Scientist: The target is a bacterial Rrf2 family transcriptional regulator: MKLNEGVEWAIHCCSILAALPPKTALPAKRLAGFFELPVHYLAKHLQSLSVAGLLKSSKGPGGGYWLAKPAKDIAVLDIVQAIDGHGAHFQCTQIRQNGPTAVAAKCYNKPCGIARTMWQAETAWRKELAAVSLADIQQLGLEETPPQQLEKSLQWFEQVI

The starting design is a 63-residue minibinder: MTKKERRARRKAKYGVLIVELLLSNAKHASDEHIQVAERFAERMSRHSADFKIFYEEALKRLQ

Predicted starting complex, target first:
Amino acid sequence: MKLNEGVEWAIHCCSILAALPPKTALPAKRLAGFFELPVHYLAKHLQSLSVAGLLKSSKGPGGGYWLAKPAKDIAVLDIVQAIDGHGAHFQCTQIRQNGPTAVAAKCYNKPCGIARTMWQAETAWRKELAAVSLADIQQLGLEETPPQQLEKSLQWFEQVI
Amino acid sequence: MTKKERRARRKAKYGVLIVELLLSNAKHASDEHIQVAERFAERMSRHSADFKIFYEEALKRLQ
């Protein structure tokens, strides 16, 4: 499986927003500048998060994006699906029904074991991401971010607020 | 209070809330991360009386 690159960007941007006081808006340009990302692509992903109900936005001076609900109530899976969609990645085209050994379609009474196996793995993967919140991601960041980077981040927050 | 003073006080309050969030997760943070947050708060307290007052209140809540 290959995730959209916007998933990584979205999780990082949501983590920045979660570190701010409630309803503190940041424009896409500011978020893009923090991570040195293409503004147009980031803005598209932030809009997808807003459509999914994970972010709120406002226009005009002092406008931008903020979390629509507490970080503890946003699962990583919610962000993934807002960017990458809900569909299965494995597509079954029933090729066992092709060729010289194929039989009448009625002899096949369920999807093949290969397809079932792949979909079961996708279900397990989704379950893992559903169990991790944005708040859990913040805590990992606090434990693992280099102290020098935390210091630079605090200086950046001072300038933004 | 002037508009400028109200804005500065609001910024001080928000700055302290950010530091309080970081320190409230301290049981999972390294001593180095705690020291970074504390150095930042100490510097801000020297430059803003409002920040100092709000920070001292936040420290009492974290006990």

How does it sit?

Colleague: The structures here are predictions, and every binding outcome is inferred from them, not measured. Two binder helices meet the target. On the first, Lys11, Tyr14, Ile18, Leu22, Asn25 and His28 line a surface that includes target Pro21, Leu142, Leu150, Leu154, Phe157 and Ile161. On the second, Glu32, His33 and Val36 gather around target Pro147, while Phe40, Arg43 and Met44 meet target Glu158. This design is our first baseline.

Scientist: Binder Asn25 rests against target Leu142. What does N25T do?

Colleague: It is predicted to be harmless, with no gain, so the baseline stays. Threonine keeps the same contact.

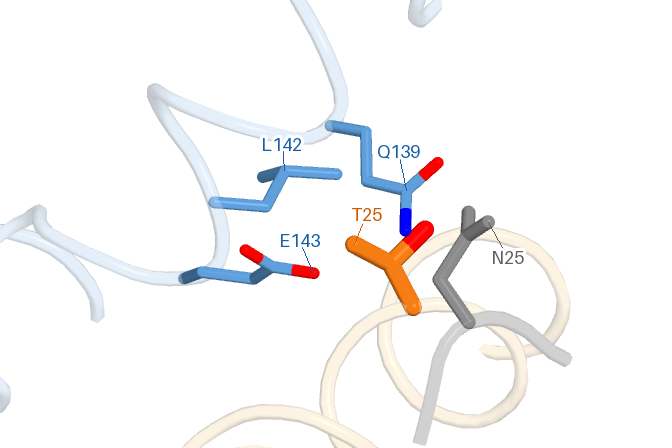
N25T beside target Gln139, Leu142 and Glu143, with the old side chain gray, the new one orange and target residues blue. Here and below, any dashes link polar atoms that lie close in one sampled model; the text counts only contacts that most of the models share.

Scientist: What about I18L, where isoleucine touches target Phe157?

Colleague: Predicted binding is about the same, and Ile18 stays. Leucine meets Phe157 and also target Ala19, so either hydrophobic shape seems to fit.

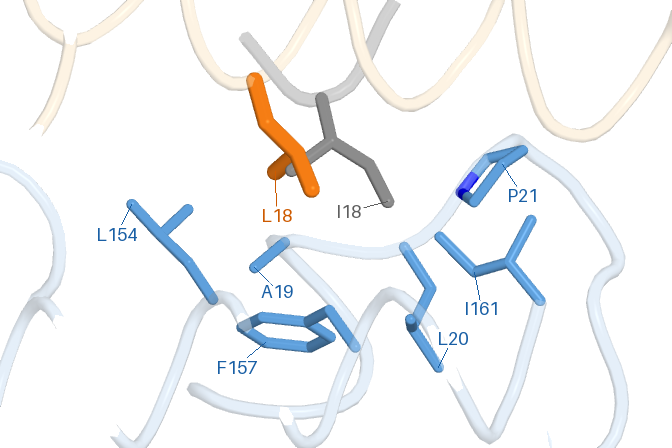
I18L among target Ala19, Leu20, Leu154 and Phe157.

Scientist: Leu17, on the binder's first helix, has no steady target contact. How does L17H fare?

Colleague: The modelled interface improves, and this becomes the baseline. His17 lies against target Leu20 and Pro21 and hydrogen-bonds to the Leu20 backbone. The likely advantage is a ring that offers this loop both a packing surface and a polar partner.

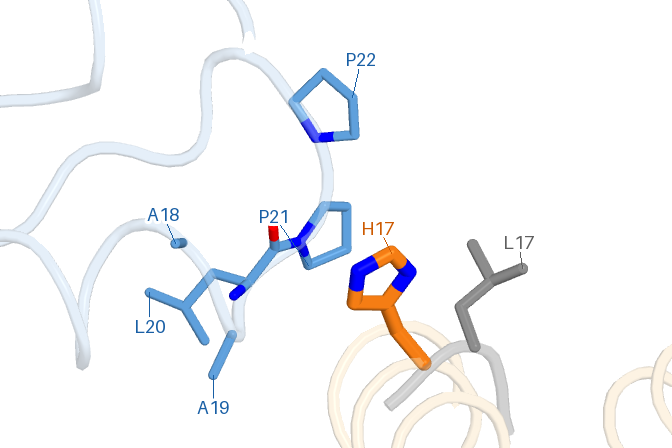
L17H near target Ala19, Leu20 and Pro21.

Scientist: On the second helix, Phe40 contacts target Leu154 and Glu158. What happens with F40M?

Colleague: Predicted binding is weaker, so Phe40 stays. Methionine reaches the same residues, and binder Arg39 gains a salt bridge to target Glu151, but binder Ile18 loses Leu154. A flexible chain probably covers this patch less well than a broad, rigid ring.

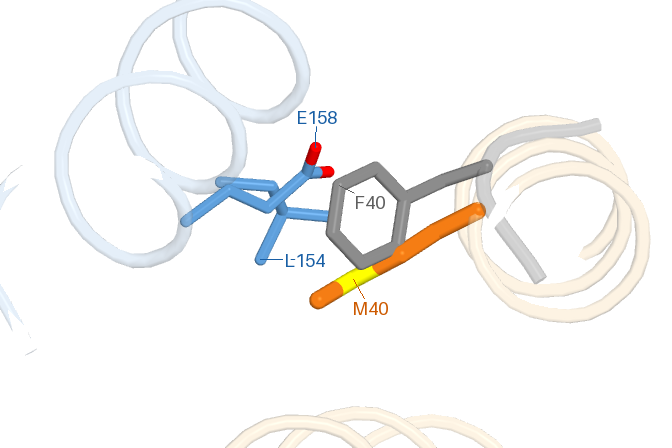
F40M with target Leu154 and Glu158.

Scientist: Binder Val36 sits against target Pro147, Leu150 and Glu151. And V36H?

Colleague: That design is far less likely to bind, by the model, and is dropped. It has no reliable placement on the target, so its contacts cannot be read. A larger, polar ring may not fit the space valine fills.

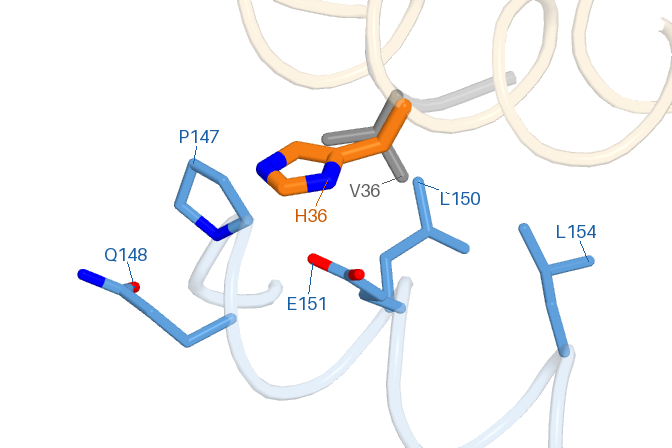
V36H with target Pro147, Leu150, Glu151 and Leu154.

Scientist: What does V36I do against those same target residues?

Colleague: It makes little difference to predicted binding, and valine stays. Isoleucine preserves those contacts, although binder Ile18 loses target Leu154. The site appears to accept a slightly larger side chain that is still branched and aliphatic.

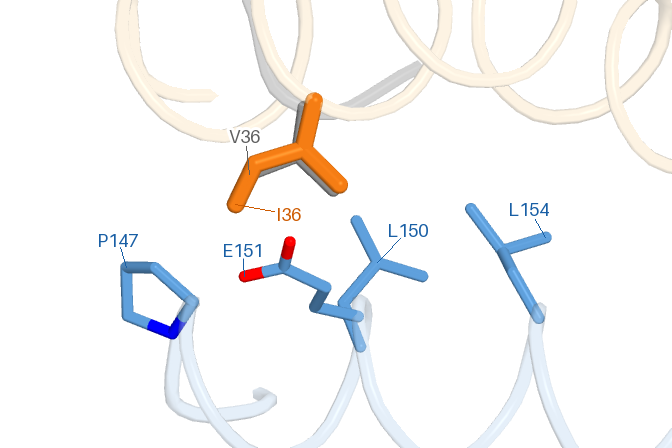
V36I beside target Pro147, Leu150, Glu151 and Leu154.

Scientist: In the baseline, first-helix Tyr14 touches target Pro21, Thr24 and Ile161. What comes of Y14I?

Colleague: Predicted binding is much stronger, and Ile14 joins His17 in the baseline. It touches the same target residues, while binder Ile18 loses target Leu154 and binder Leu22 loses target Leu142. The contacts alone don't explain the gain, though a compact hydrophobic group may nestle between proline and isoleucine better than a long phenol.

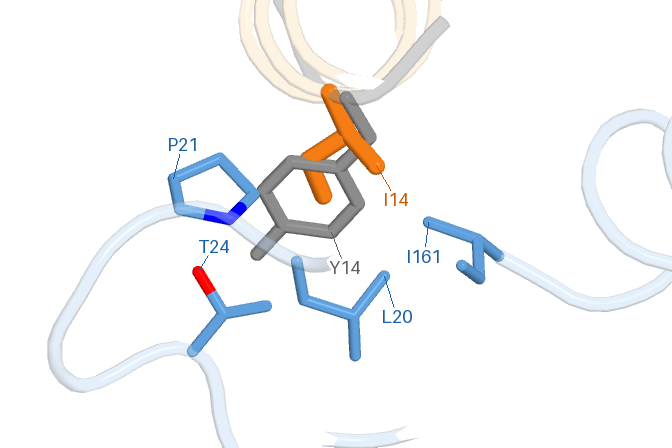
Y14I among target Leu20, Pro21, Thr24 and Ile161.

Scientist: Back at binder Val36, next to target Pro147, Leu150 and Glu151, how does V36F do?

Colleague: The modelled interface deteriorates sharply, so Val36 remains. Phenylalanine holds only Glu151. Binder Leu22 trades target Leu154 for Leu142, and new contacts from binder Ile18 and His28 do not compensate. As with histidine, the ring is probably too bulky.

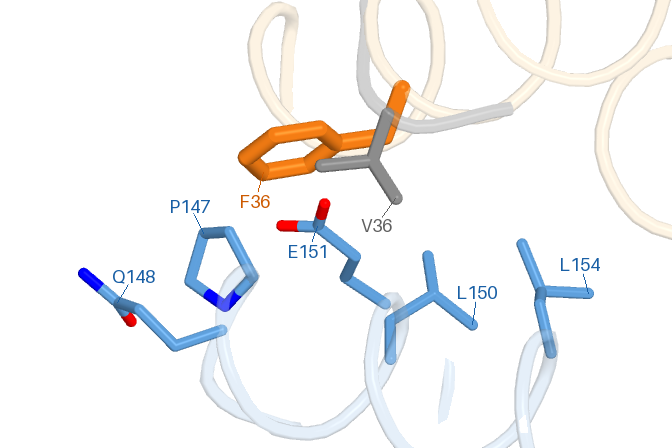
V36F near target Pro147, Leu150, Glu151 and Leu154.

Scientist: Binder His33 hydrogen-bonds to the backbone of target Thr145 and leans on Pro147 and Leu150. What about H33K?

Colleague: The prediction is essentially unchanged, as is the baseline. Lysine keeps those contacts and adds hydrogen bonds to the backbone of target Leu142 and Glu143, and binder His28 also bonds to Glu143. However, binder Leu21 loses Leu142 and binder Val36 loses Pro147, so gains and losses may cancel.

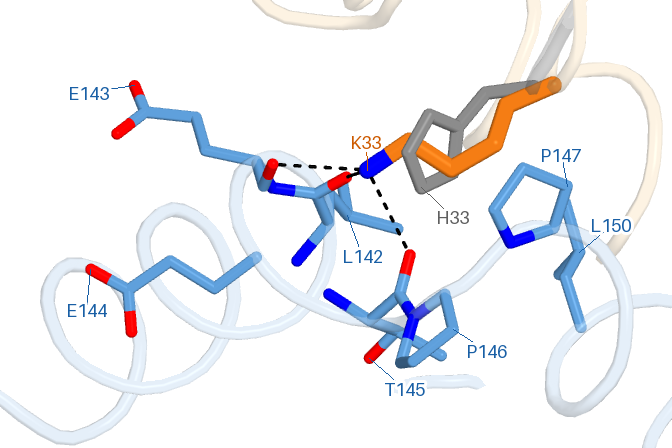
H33K with target Leu142, Glu143, Thr145, Pro147 and Leu150.

Scientist: Farther along the second helix, His47 makes no lasting contact. What does H47K do?

Colleague: It is predicted to be harmless but is not carried forward. Lys47 forms a salt bridge with target Glu158, which may add little because binder Arg43 already pairs with that charge.

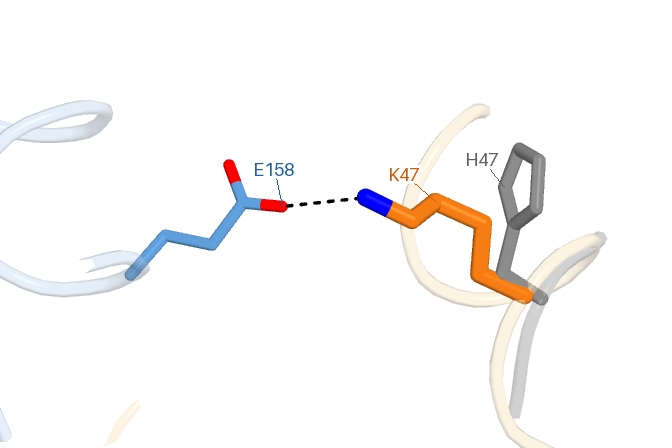
H47K and target Glu158.

Scientist: Binder Glu32 lies against target Pro147. How about E32Y?

Colleague: This substitution is predicted to be harmful and is left out. Tyrosine still meets Pro147, and binder His28 gains a hydrogen bond to target Glu143, so the contacts don't account for the decline.

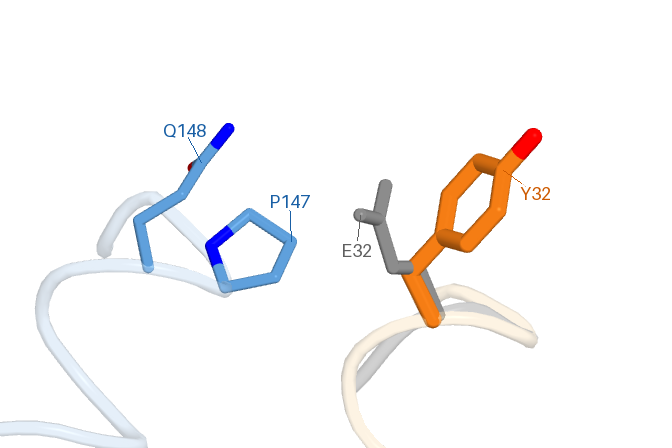
E32Y beside target Pro147 and Gln148.

Scientist: Leu22, on the first helix, contacts target Leu150 and Leu154. What follows from L22D?

Colleague: Predicted binding is far weaker, and Leu22 is retained. The binder adopts a different pose, in which Asp22 only grazes target Leu140. Burying a carboxylate against leucines is costly, which probably disfavors the original arrangement.

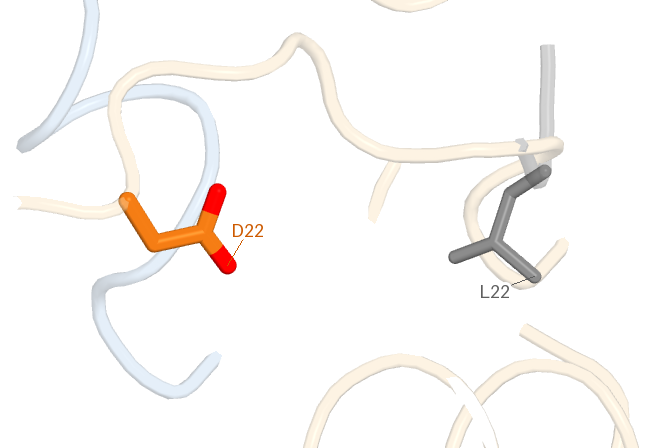
L22D, with the old binder superimposed on the new and no target residues drawn.

Scientist: Its neighbor Leu21 touches target Ala19, Gln138 and Leu142. What does L21F give?

Colleague: The design is about as likely to bind, by the model, so leucine stays. Phenylalanine keeps Gln138 and Leu142 but not Ala19. There seems to be room for a ring, with no reward for it.

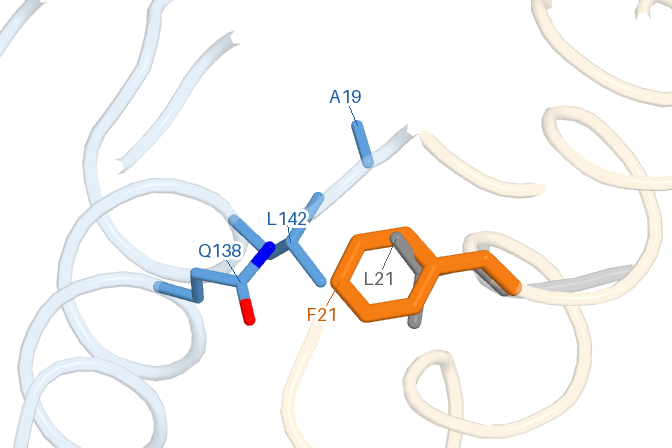
L21F with target Ala19, Gln138 and Leu142.

Scientist: And L21A, which shortens the side chain facing those residues?

Colleague: Predicted binding again holds level, and the baseline stands. Alanine has no steady contact, while binder Ala29 picks up target Leu142. That suggests the contacts of Leu21 are dispensable.

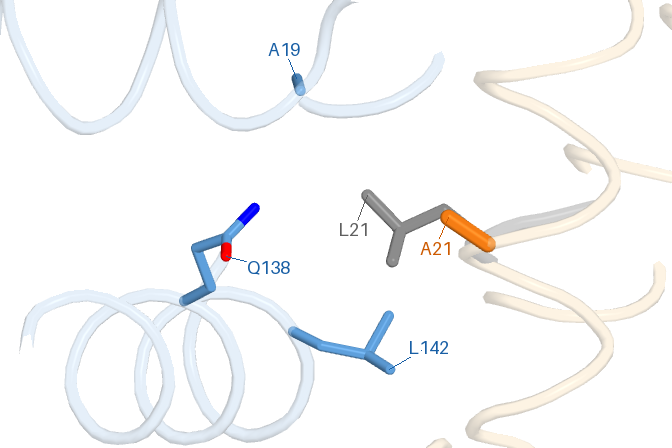
L21A near target Ala19, Gln138 and Leu142.

Scientist: Gly15, in the first helix, has no consistent contact with the target. What happens with G15L?

Colleague: It is predicted to be helpful, and Leu15 enters the baseline with Ile14 and His17. It lies against target Phe157 and Glu158. Binder Ile18 also gains target Leu20, while binder Leu21 loses target Leu142. Leucine probably fills vacant space beside the aromatic ring, and it also favors a helix more than glycine does.

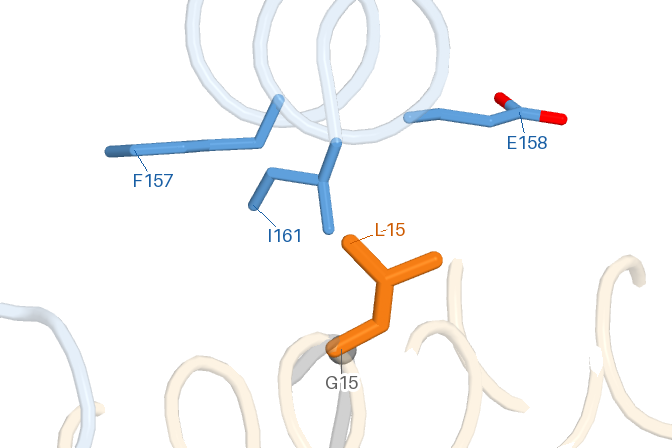
G15L beside target Phe157, Glu158 and Ile161.

Scientist: Binder Leu21 now touches target Ala19 and Gln138. How does L21K fare?

Colleague: The modelled interface is neither better nor worse, so Leu21 remains. Lysine exchanges that packing for a hydrogen bond to the backbone of target Ala18, and binder His28 bonds to target Gln139. Tolerance of a ring, a methyl group and a charge suggests a partly exposed position.

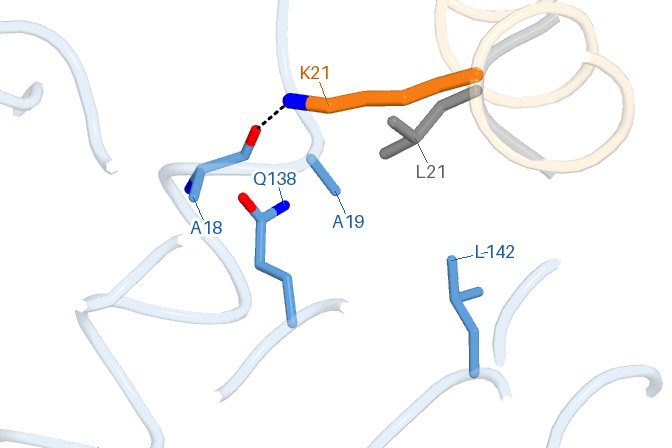
L21K with target Ala18, Ala19, Gln138 and Leu142.

Scientist: Binder Lys11 contacts target Glu158 and Ile161, with a hydrogen bond to the Glu158 backbone. What about K11R?

Colleague: The predicted effect is neutral, and lysine stays. Arginine bonds to the backbone of both residues but gives up packing against Glu158, while binder Leu21 regains target Leu142. Either long, positive side chain seems adequate near the end of the target chain.

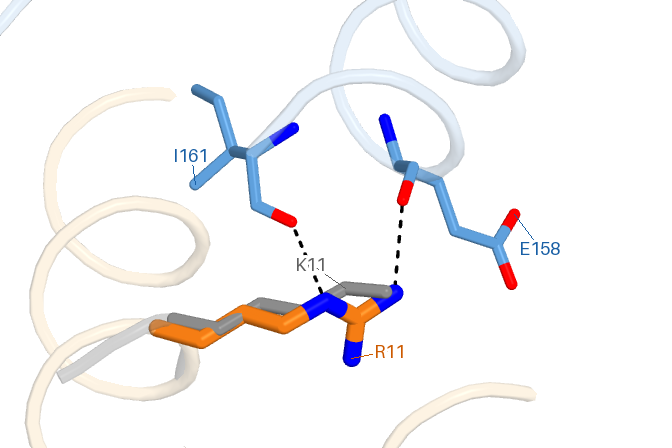
K11R near target Glu158 and Ile161.

Scientist: Binder His33 still bonds to the target's Thr145 backbone and touches Pro147 and Leu150. What does H33K do on this baseline?

Colleague: Predicted binding is much the same, and histidine is kept. Lysine again adds bonds to the backbone of target Leu142 and Glu143. Binder Ala29 gains Leu142, and binder Lys11 loses its packing against target Glu158. The extra hydrogen bonds may only repay the cost of taking lysine out of water.

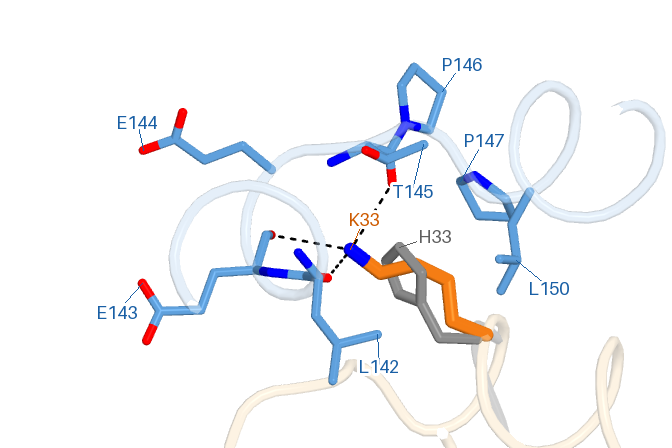
H33K among target Leu142, Glu143, Thr145, Pro147 and Leu150.

Scientist: Which design comes out best overall?

Colleague: The one carrying Y14I, G15L and L17H. By the model, it is far more likely to bind than the start, and its interface is predicted with confidence. Its sequence is: MTKKERRARRKAKILVHIVELLLSNAKHASDEHIQVAERFAERMSRHSADFKIFYEEALKRLQ

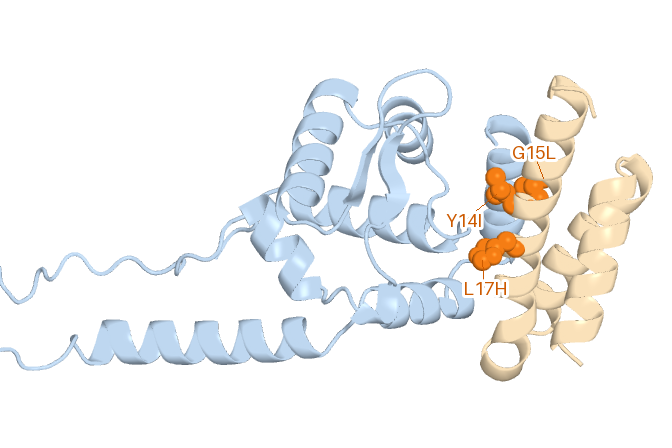
The final complex, with the target pale blue, the binder pale orange and the side chains changed by Y14I, G15L and L17H as orange spheres.

Scientist: So what does this target want from a binder?

Colleague: The predictions favor a closely fitted, mostly hydrophobic face. On the binder's first helix, that means compact Ile14 against target Pro21 and Ile161, Leu15 and an aliphatic residue at position 18 against target Phe157, and Leu22 against target Leu150 and Leu154. His17 suits the target's Leu20 and Pro21 loop, although its hydrogen bond is absent from the final model, so its packing may matter as much.

On the second helix, they favor valine or isoleucine at position 36 and phenylalanine over methionine at 40. Around this core, binder Lys11 and His33 bond to the target backbone, and Arg43 pairs with target Glu158. Extra polar contacts from binder positions 11, 33 and 47 bring no clear predicted gain, and position 21 accepts varied chemistry. The changes to avoid, by the model, are above all a ring at 36 or aspartate at 22, and less severely, methionine at 40 or tyrosine at 32.